# Designing a minibinder against ribosomal protein bL17

The target is the bacterial large ribosomal subunit protein bL17.

Target sequence: MRHRVKTKSFHRPKEQREALFVNLAIALIEHGKIETTVQKAKALRPFVEKLVTLAKKETVAARRLLNARLRNNTKAATKLFKEIAPLLKERNGGYTRIYKLDKRRRGDDAQMAIIEFVEHPDKE

Starting binder sequence: NEEEELAPFAGNPRLQRLQRRAERIARRFVRAVRAAKAREGGPSAEQVAELARIWRAADGVFSQMWEEIEEEERQ

A model of the two together, with the target as the first chain:
Amino acid sequence: MRHRVKTKSFHRPKEQREALFVNLAIALIEHGKIETTVQKAKALRPFVEKLVTLAKKETVAARRLLNARLRNNTKAATKLFKEIAPLLKERNGGYTRIYKLDKRRRGDDAQMAIIEFVEHPDKE
Amino acid sequence: NEEEELAPFAGNPRLQRLQRRAERIARRFVRAVRAAKAREGGPSAEQVAELARIWRAADGVFSQMWEEIEEEERQ
């Protein structure tokens, strides 16, 4: 039986972790809020807020970079650029907030939280 | 666009399988969000429960991928 991985990833762990955050960010953009662990929410926040800062630029170059950061998920990038960033135009940071929940995930007993945009089109 | 989504996980078949599952669940989540948003009067209780179930499945896959990355890093 195998006791060790024979093939290492072609990409560095930082790049792999960023790819995971892209998945979370897409869900957050589409729904406006997601429930995850406190640790993941805190790690996700700076990544998402940089995307918002980029989306607030109203240029073709910014749109292209936003698409690239979201691994060419054009629907999520368009929503961030066209719908969410305009609602956050007057803010300079603080685009998301995190609530700790009074519950834990069963498998690993992780502290759960909600991360959400402070403004989002689906919130009225 | 699948190839770009899997590229960071090249060389790790388990991470690639988990990423494919995550993408399928993410598409279900987006469709469920949009269906709930389209309903007049807001999402039904059944739609809210479905969104929660789909999201928990997605977060579970993400956690498994995170653990796999951590394990490879230790080796």

All structures and outcomes described here are computed predictions rather than measurements, and real binding may differ.

## The binder's loop

The first mutant, P8V, replaces a loop proline that rests against the target's Ala19 and forms a backbone hydrogen bond to its Gln16. Predicted binding strength seems far lower than for the starting design, which remains the running best. The mutant cannot be placed reliably on the target, so the contacts of Val8 are unknown. Proline restricts backbone rotation, and it may hold this loop in a shape that fits the target.

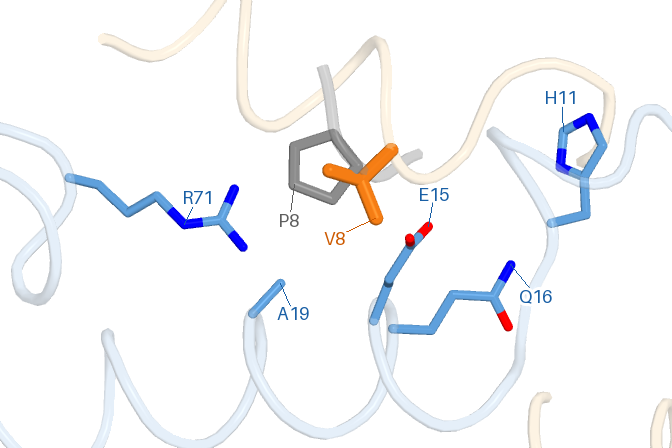
P8V is shown near target Gln16, Ala19 and Arg71, with the old side chain in gray, the new one in orange and target residues in blue. Only one of the repeated predictions is pictured each time, with dashes for its possible hydrogen bonds; the text follows the consensus of the predictions, so the two can differ.

P8A puts a smaller side chain in place of the same proline beside target Ala19. The computed verdict is greatly reduced binding, and Pro8 stays. Again the binder's position is uncertain. Since both a branched and a small side chain fare badly, the likely cause is loss of the proline ring more than a mismatch in size.

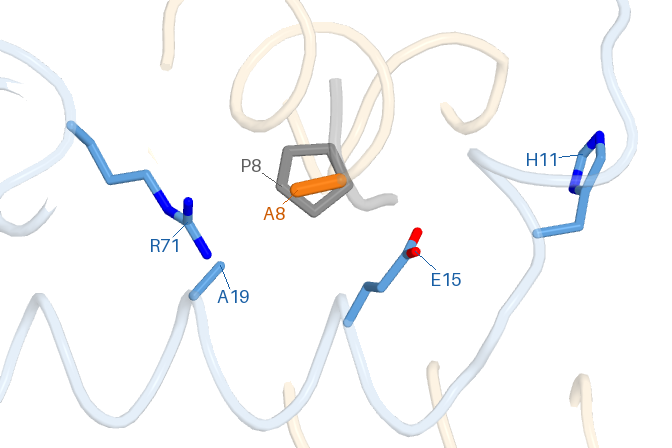
P8A is shown with target His11, Glu15, Ala19 and Arg71.

Next in the loop, Phe9 lies against target Gln16, Ala19 and Leu20. Under F9L, the interface is expected to become much weaker, so the replacement is dropped. No dependable arrangement of the complex emerges. Leucine is also hydrophobic, which suggests that this site needs the reach or flat face of an aromatic ring.

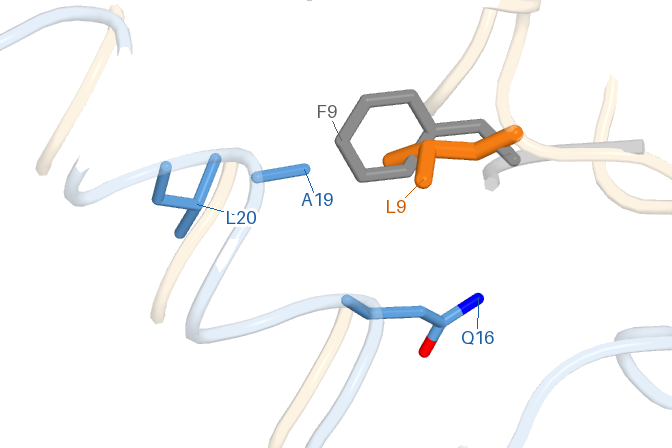
F9L is overlaid on the earlier design's pose beside target Gln16, Ala19 and Leu20.

A10L enlarges a loop alanine that only grazes target Ser9. Modelled binding appears far weaker than for the running best, and Ala10 is retained. The leucine's contacts cannot be assigned with confidence. A bulky side chain may crowd the target or alter the loop's shape.

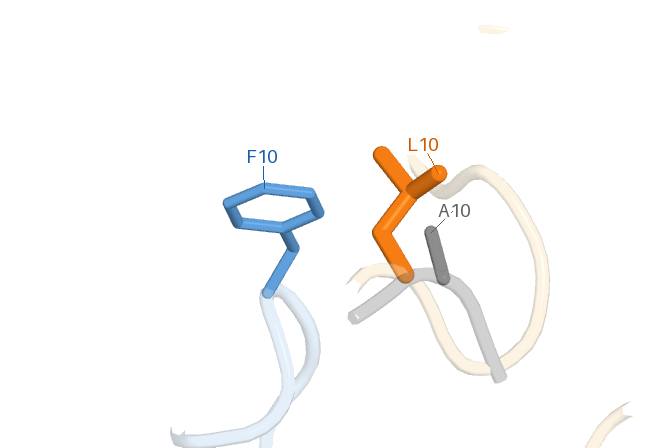
A10L is overlaid on the earlier design's pose near target Phe10.

## Facing the target helix from Gln16 to Leu24

F62M replaces a phenylalanine in binder helix 3 that nestles among target Leu20, Phe21, Leu24 and Lys40. The predicted verdict is reduced binding, and the running best is unchanged. The mutant has no trustworthy placement, but flexible methionine plausibly covers this largely hydrophobic patch less well than a broad, rigid ring.

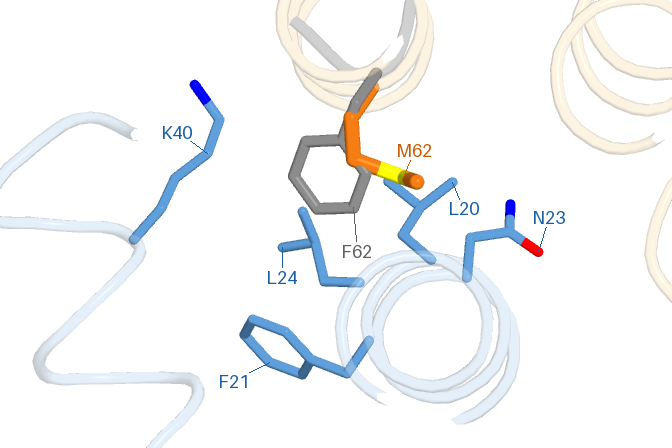
F62M is overlaid on the earlier design's pose among target Leu20, Phe21, Leu24 and Lys40.

In binder helix 2, Leu15 makes only marginal contact with target Gln16. With L15I, the interface is predicted to weaken greatly, so Leu15 stays. The bound arrangement becomes uncertain, and so slight an original contact does not explain the loss. Isoleucine branches closer to the backbone and may disturb the binder's own packing.

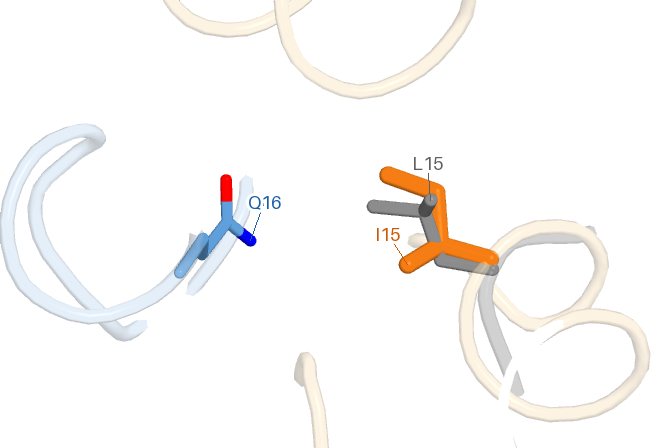
L15I is overlaid on the earlier design's pose next to target Gln16.

E23R reverses the charge of a helix 2 glutamate that just brushes target Asn23. Predicted binding strength seems higher than for the running best, and E23R is carried forward. Arg23 has no consistent partner on the target in this mutant, so direct contacts do not account for the gain. One possibility is that a positive charge better complements the binder's many glutamates.

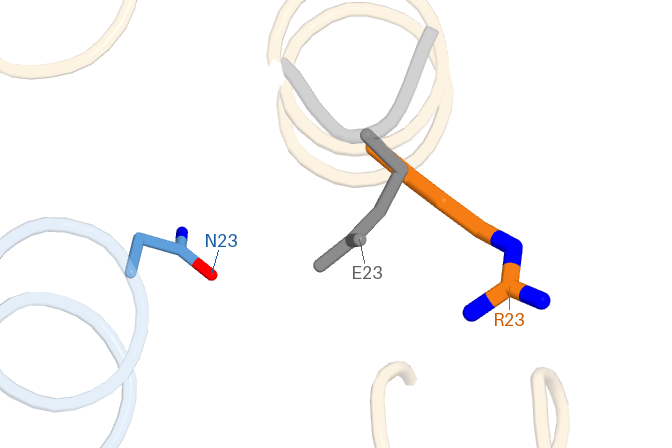
E23R is shown beside target Asn23.

## The charged patches and target His31

D59M replaces a helix 3 aspartate that hydrogen bonds to target Thr36 and forms salt bridges with target Lys40 and Arg105. The computed verdict is essentially unchanged binding, and the running best keeps Asp59.

Met59 settles against target Ile34 and Glu35, and the binder shifts. Its Trp55 gains contact with target His31 and Lys33, including a hydrogen bond to the Lys33 backbone. Binder Arg34 moves away from the like charge of target Lys75, while binder Pro8 loses its hydrogen bond to target Gln16 and binder Lys37 its packing with target Asp122. The gains and losses probably cancel.

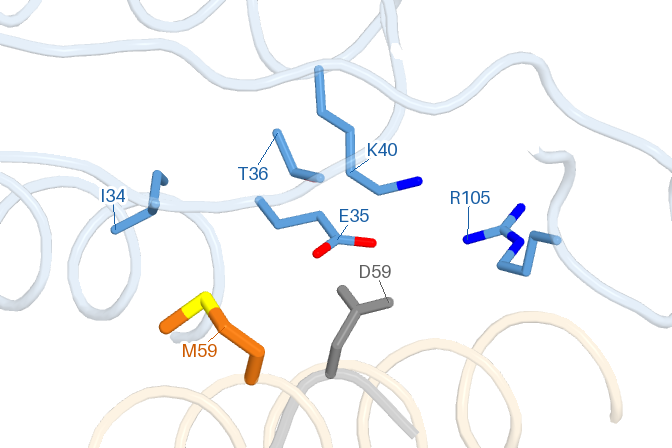
D59M is shown with target Ile34, Glu35, Thr36, Lys40 and Arg105.

Lys37, in binder helix 2, lies against target Asp122 and forms a salt bridge with it, but is also near the positive target Lys79. Under K37L, the modelled interface becomes weaker, and Lys37 is kept. Leucine still touches Asp122 but cannot pair with its charge. The salt bridge apparently matters more than relief from the nearby repulsion.

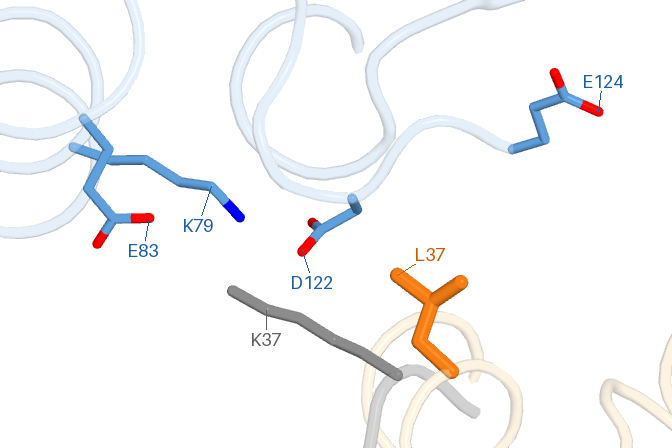
K37L is shown with target Lys79, Glu83, Asp122 and Glu124.

S63A removes a hydroxyl in binder helix 3 that hydrogen bonds to target Lys40 and Arg105. Computed binding strength falls far below that of the running best, so Ser63 stays. The complex is too uncertain to show new contacts. Although alanine favors helices, it likely leaves these positive target groups short of an oxygen partner.

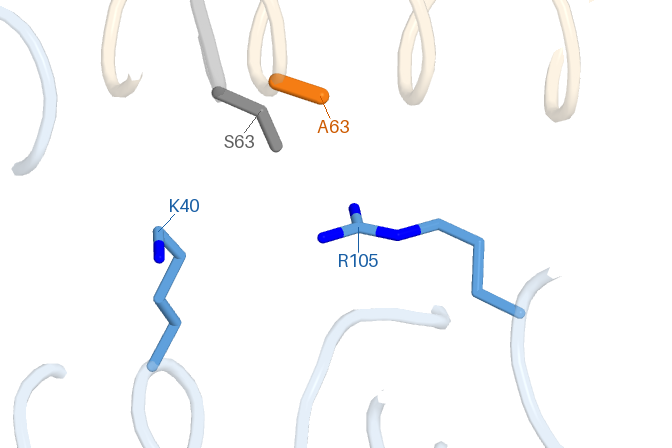
S63A is shown with target Lys40 and Arg105.

L51I changes the branching of a helix 3 leucine that scarcely reaches target His31. The predicted verdict is improved binding, making E23R+L51I the running best. Ile51 now sits against the His31 ring. The two side chains are the same size, so the benefit probably comes from a better match in shape.

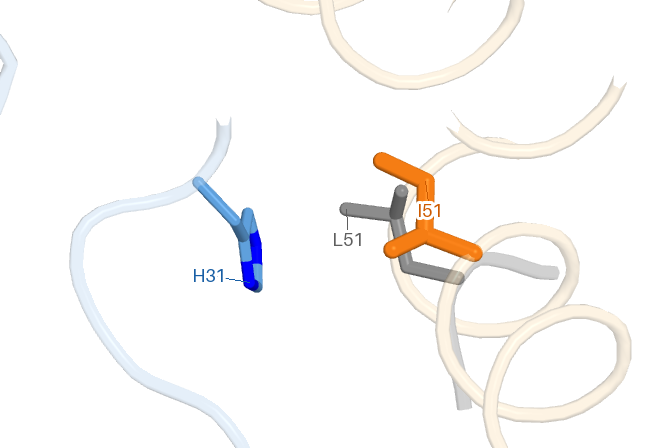
L51I is shown beside target His31.

Arg34, in binder helix 2, forms a salt bridge with target Glu30 while lying alongside the similarly charged target Lys75. With R34I, the interface is expected to weaken, and the replacement is set aside. Ile34 loses the salt bridge and only skims Lys75. As at binder position 37, a charge pair seems worth having even with a like charge nearby.

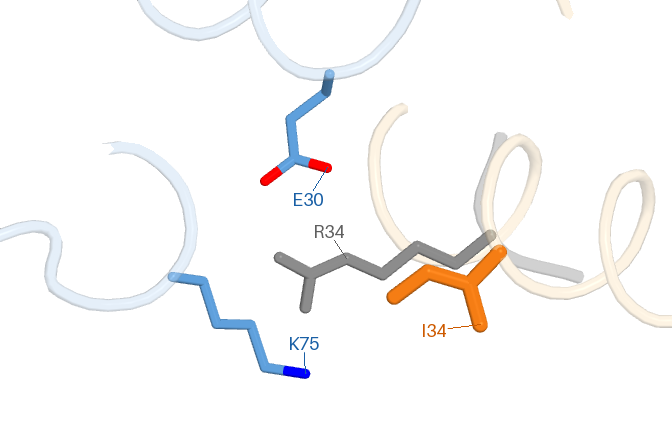
R34I is shown with target Glu30 and Lys75.

## Around target Gln16

F9Y adds a hydroxyl to the binder's loop ring that meets target Gln16, Ala19 and Leu20. Predicted binding strength seems level with the running best, which retains Phe9. Tyr9 stays against Gln16 and Ala19 and hydrogen bonds to the target backbone at Gln16 and Leu20. These bonds may only repay the cost of taking the hydroxyl out of water. Together with F9L, this points to the aromatic ring as the feature that matters.

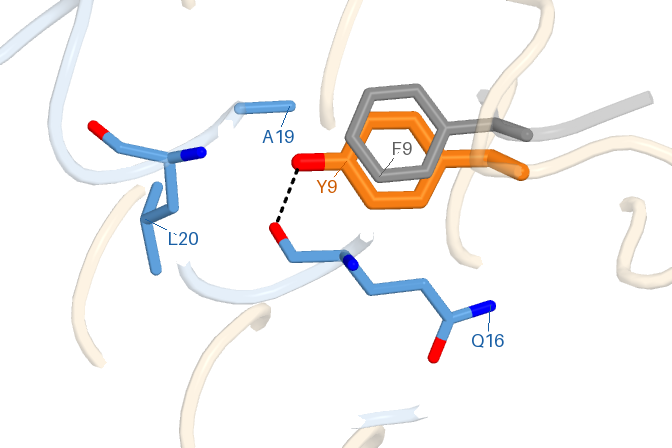
F9Y is shown with target Gln16, Ala19 and Leu20.

E72W puts a large aromatic side chain in place of a helix 3 glutamate that lightly touches target Phe10. The modelled verdict is little change in binding, and Glu72 stays. Trp72 leans on target Gln16, and binder Trp66 gains contact with target Gln39 and Ala43. The contacts do not explain why this extra packing brings no clear advantage.

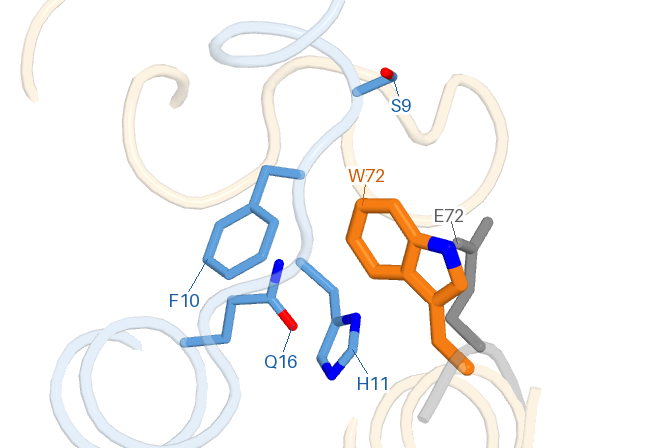
E72W is shown with target Ser9, Phe10, His11 and Gln16.

## Midway along binder helices 3 and 2

S63E places a negative charge where the binder's serine hydrogen bonds to target Lys40 and Arg105. The interface is predicted to become neither stronger nor weaker, and the running best keeps Ser63.

Glu63 forms salt bridges with both target residues and lies along Arg105. However, binder Asp59 loses its links to target Thr36 and Lys40, and binder Ile51 loses contact with target His31, which may offset the gain. Since serine and glutamate both serve and alanine does not, this position appears to need a hydrogen bond acceptor.

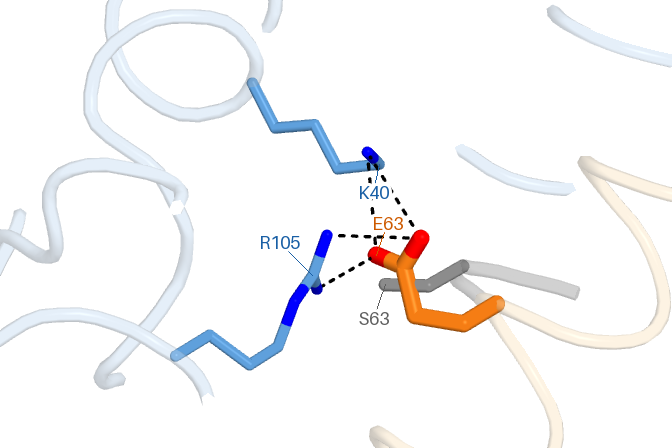
S63E is shown with target Lys40 and Arg105.

A26L lengthens a helix 2 alanine that has no persistent contact with the target. Predicted binding strength seems far higher than for the running best, and the replacement is kept.

Leu26 fits against target Asn23, Ile26 and Ala27, probably filling a gap that alanine leaves open. Binder Arg23 now hydrogen bonds to target Asn23 and Asn73. Binder Pro8 gains contact with target Arg71 but loses its hydrogen bond to target Gln16, and binder Trp55 gives up its packing with target Glu35. The benefit may therefore combine new hydrophobic burial with small adjustments across the interface.

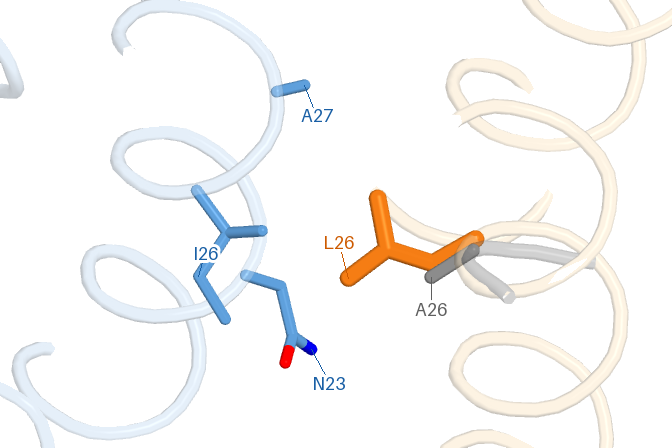
A26L is shown with target Asn23, Ile26 and Ala27.

## The whole interface

The best design overall is E23R+L51I+A26L. Its interface is modelled with confidence, and it is predicted to bind far better than the starting design.

Final binder sequence: NEEEELAPFAGNPRLQRLQRRARRILRRFVRAVRAAKAREGGPSAEQVAEIARIWRAADGVFSQMWEEIEEEERQ

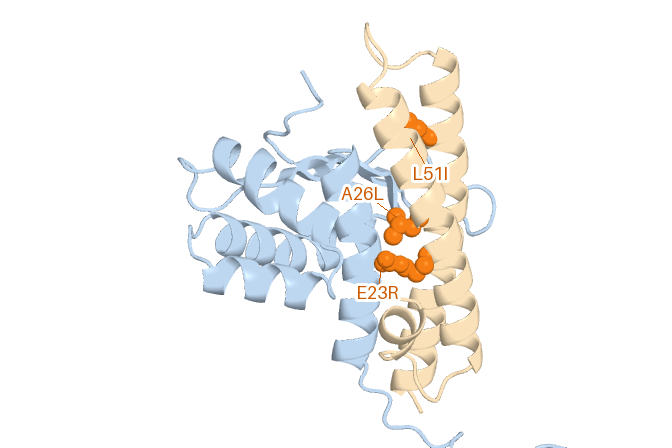
The final complex is shown with the target in pale blue, the binder in pale orange and the side chains that differ from the start as orange spheres.

The predictions favor a binder that closely covers the target's helical surface from Leu20 to His31 with hydrophobic side chains. On the binder, that means leucine at 26, isoleucine at 51 and phenylalanine at 62. Its Phe29, Trp55 and Trp66 also line this surface, although no mutant tests them. In the loop, the preference is for proline at 8, an aromatic ring at 9 and a small residue at 10.

Around this core, the predictions favor polar partners: positive side chains at binder positions 34 and 37 for target Glu30 and Asp122, and an acceptor at 63 for target Lys40 and Arg105. Arginine is preferred to glutamate at binder position 23, while 59 accepts either aspartate or methionine. The replacements to avoid are those that remove the loop's proline, enlarge Ala10, take the ring from position 9 or 62, put isoleucine at 15, or make position 34, 37 or 63 nonpolar.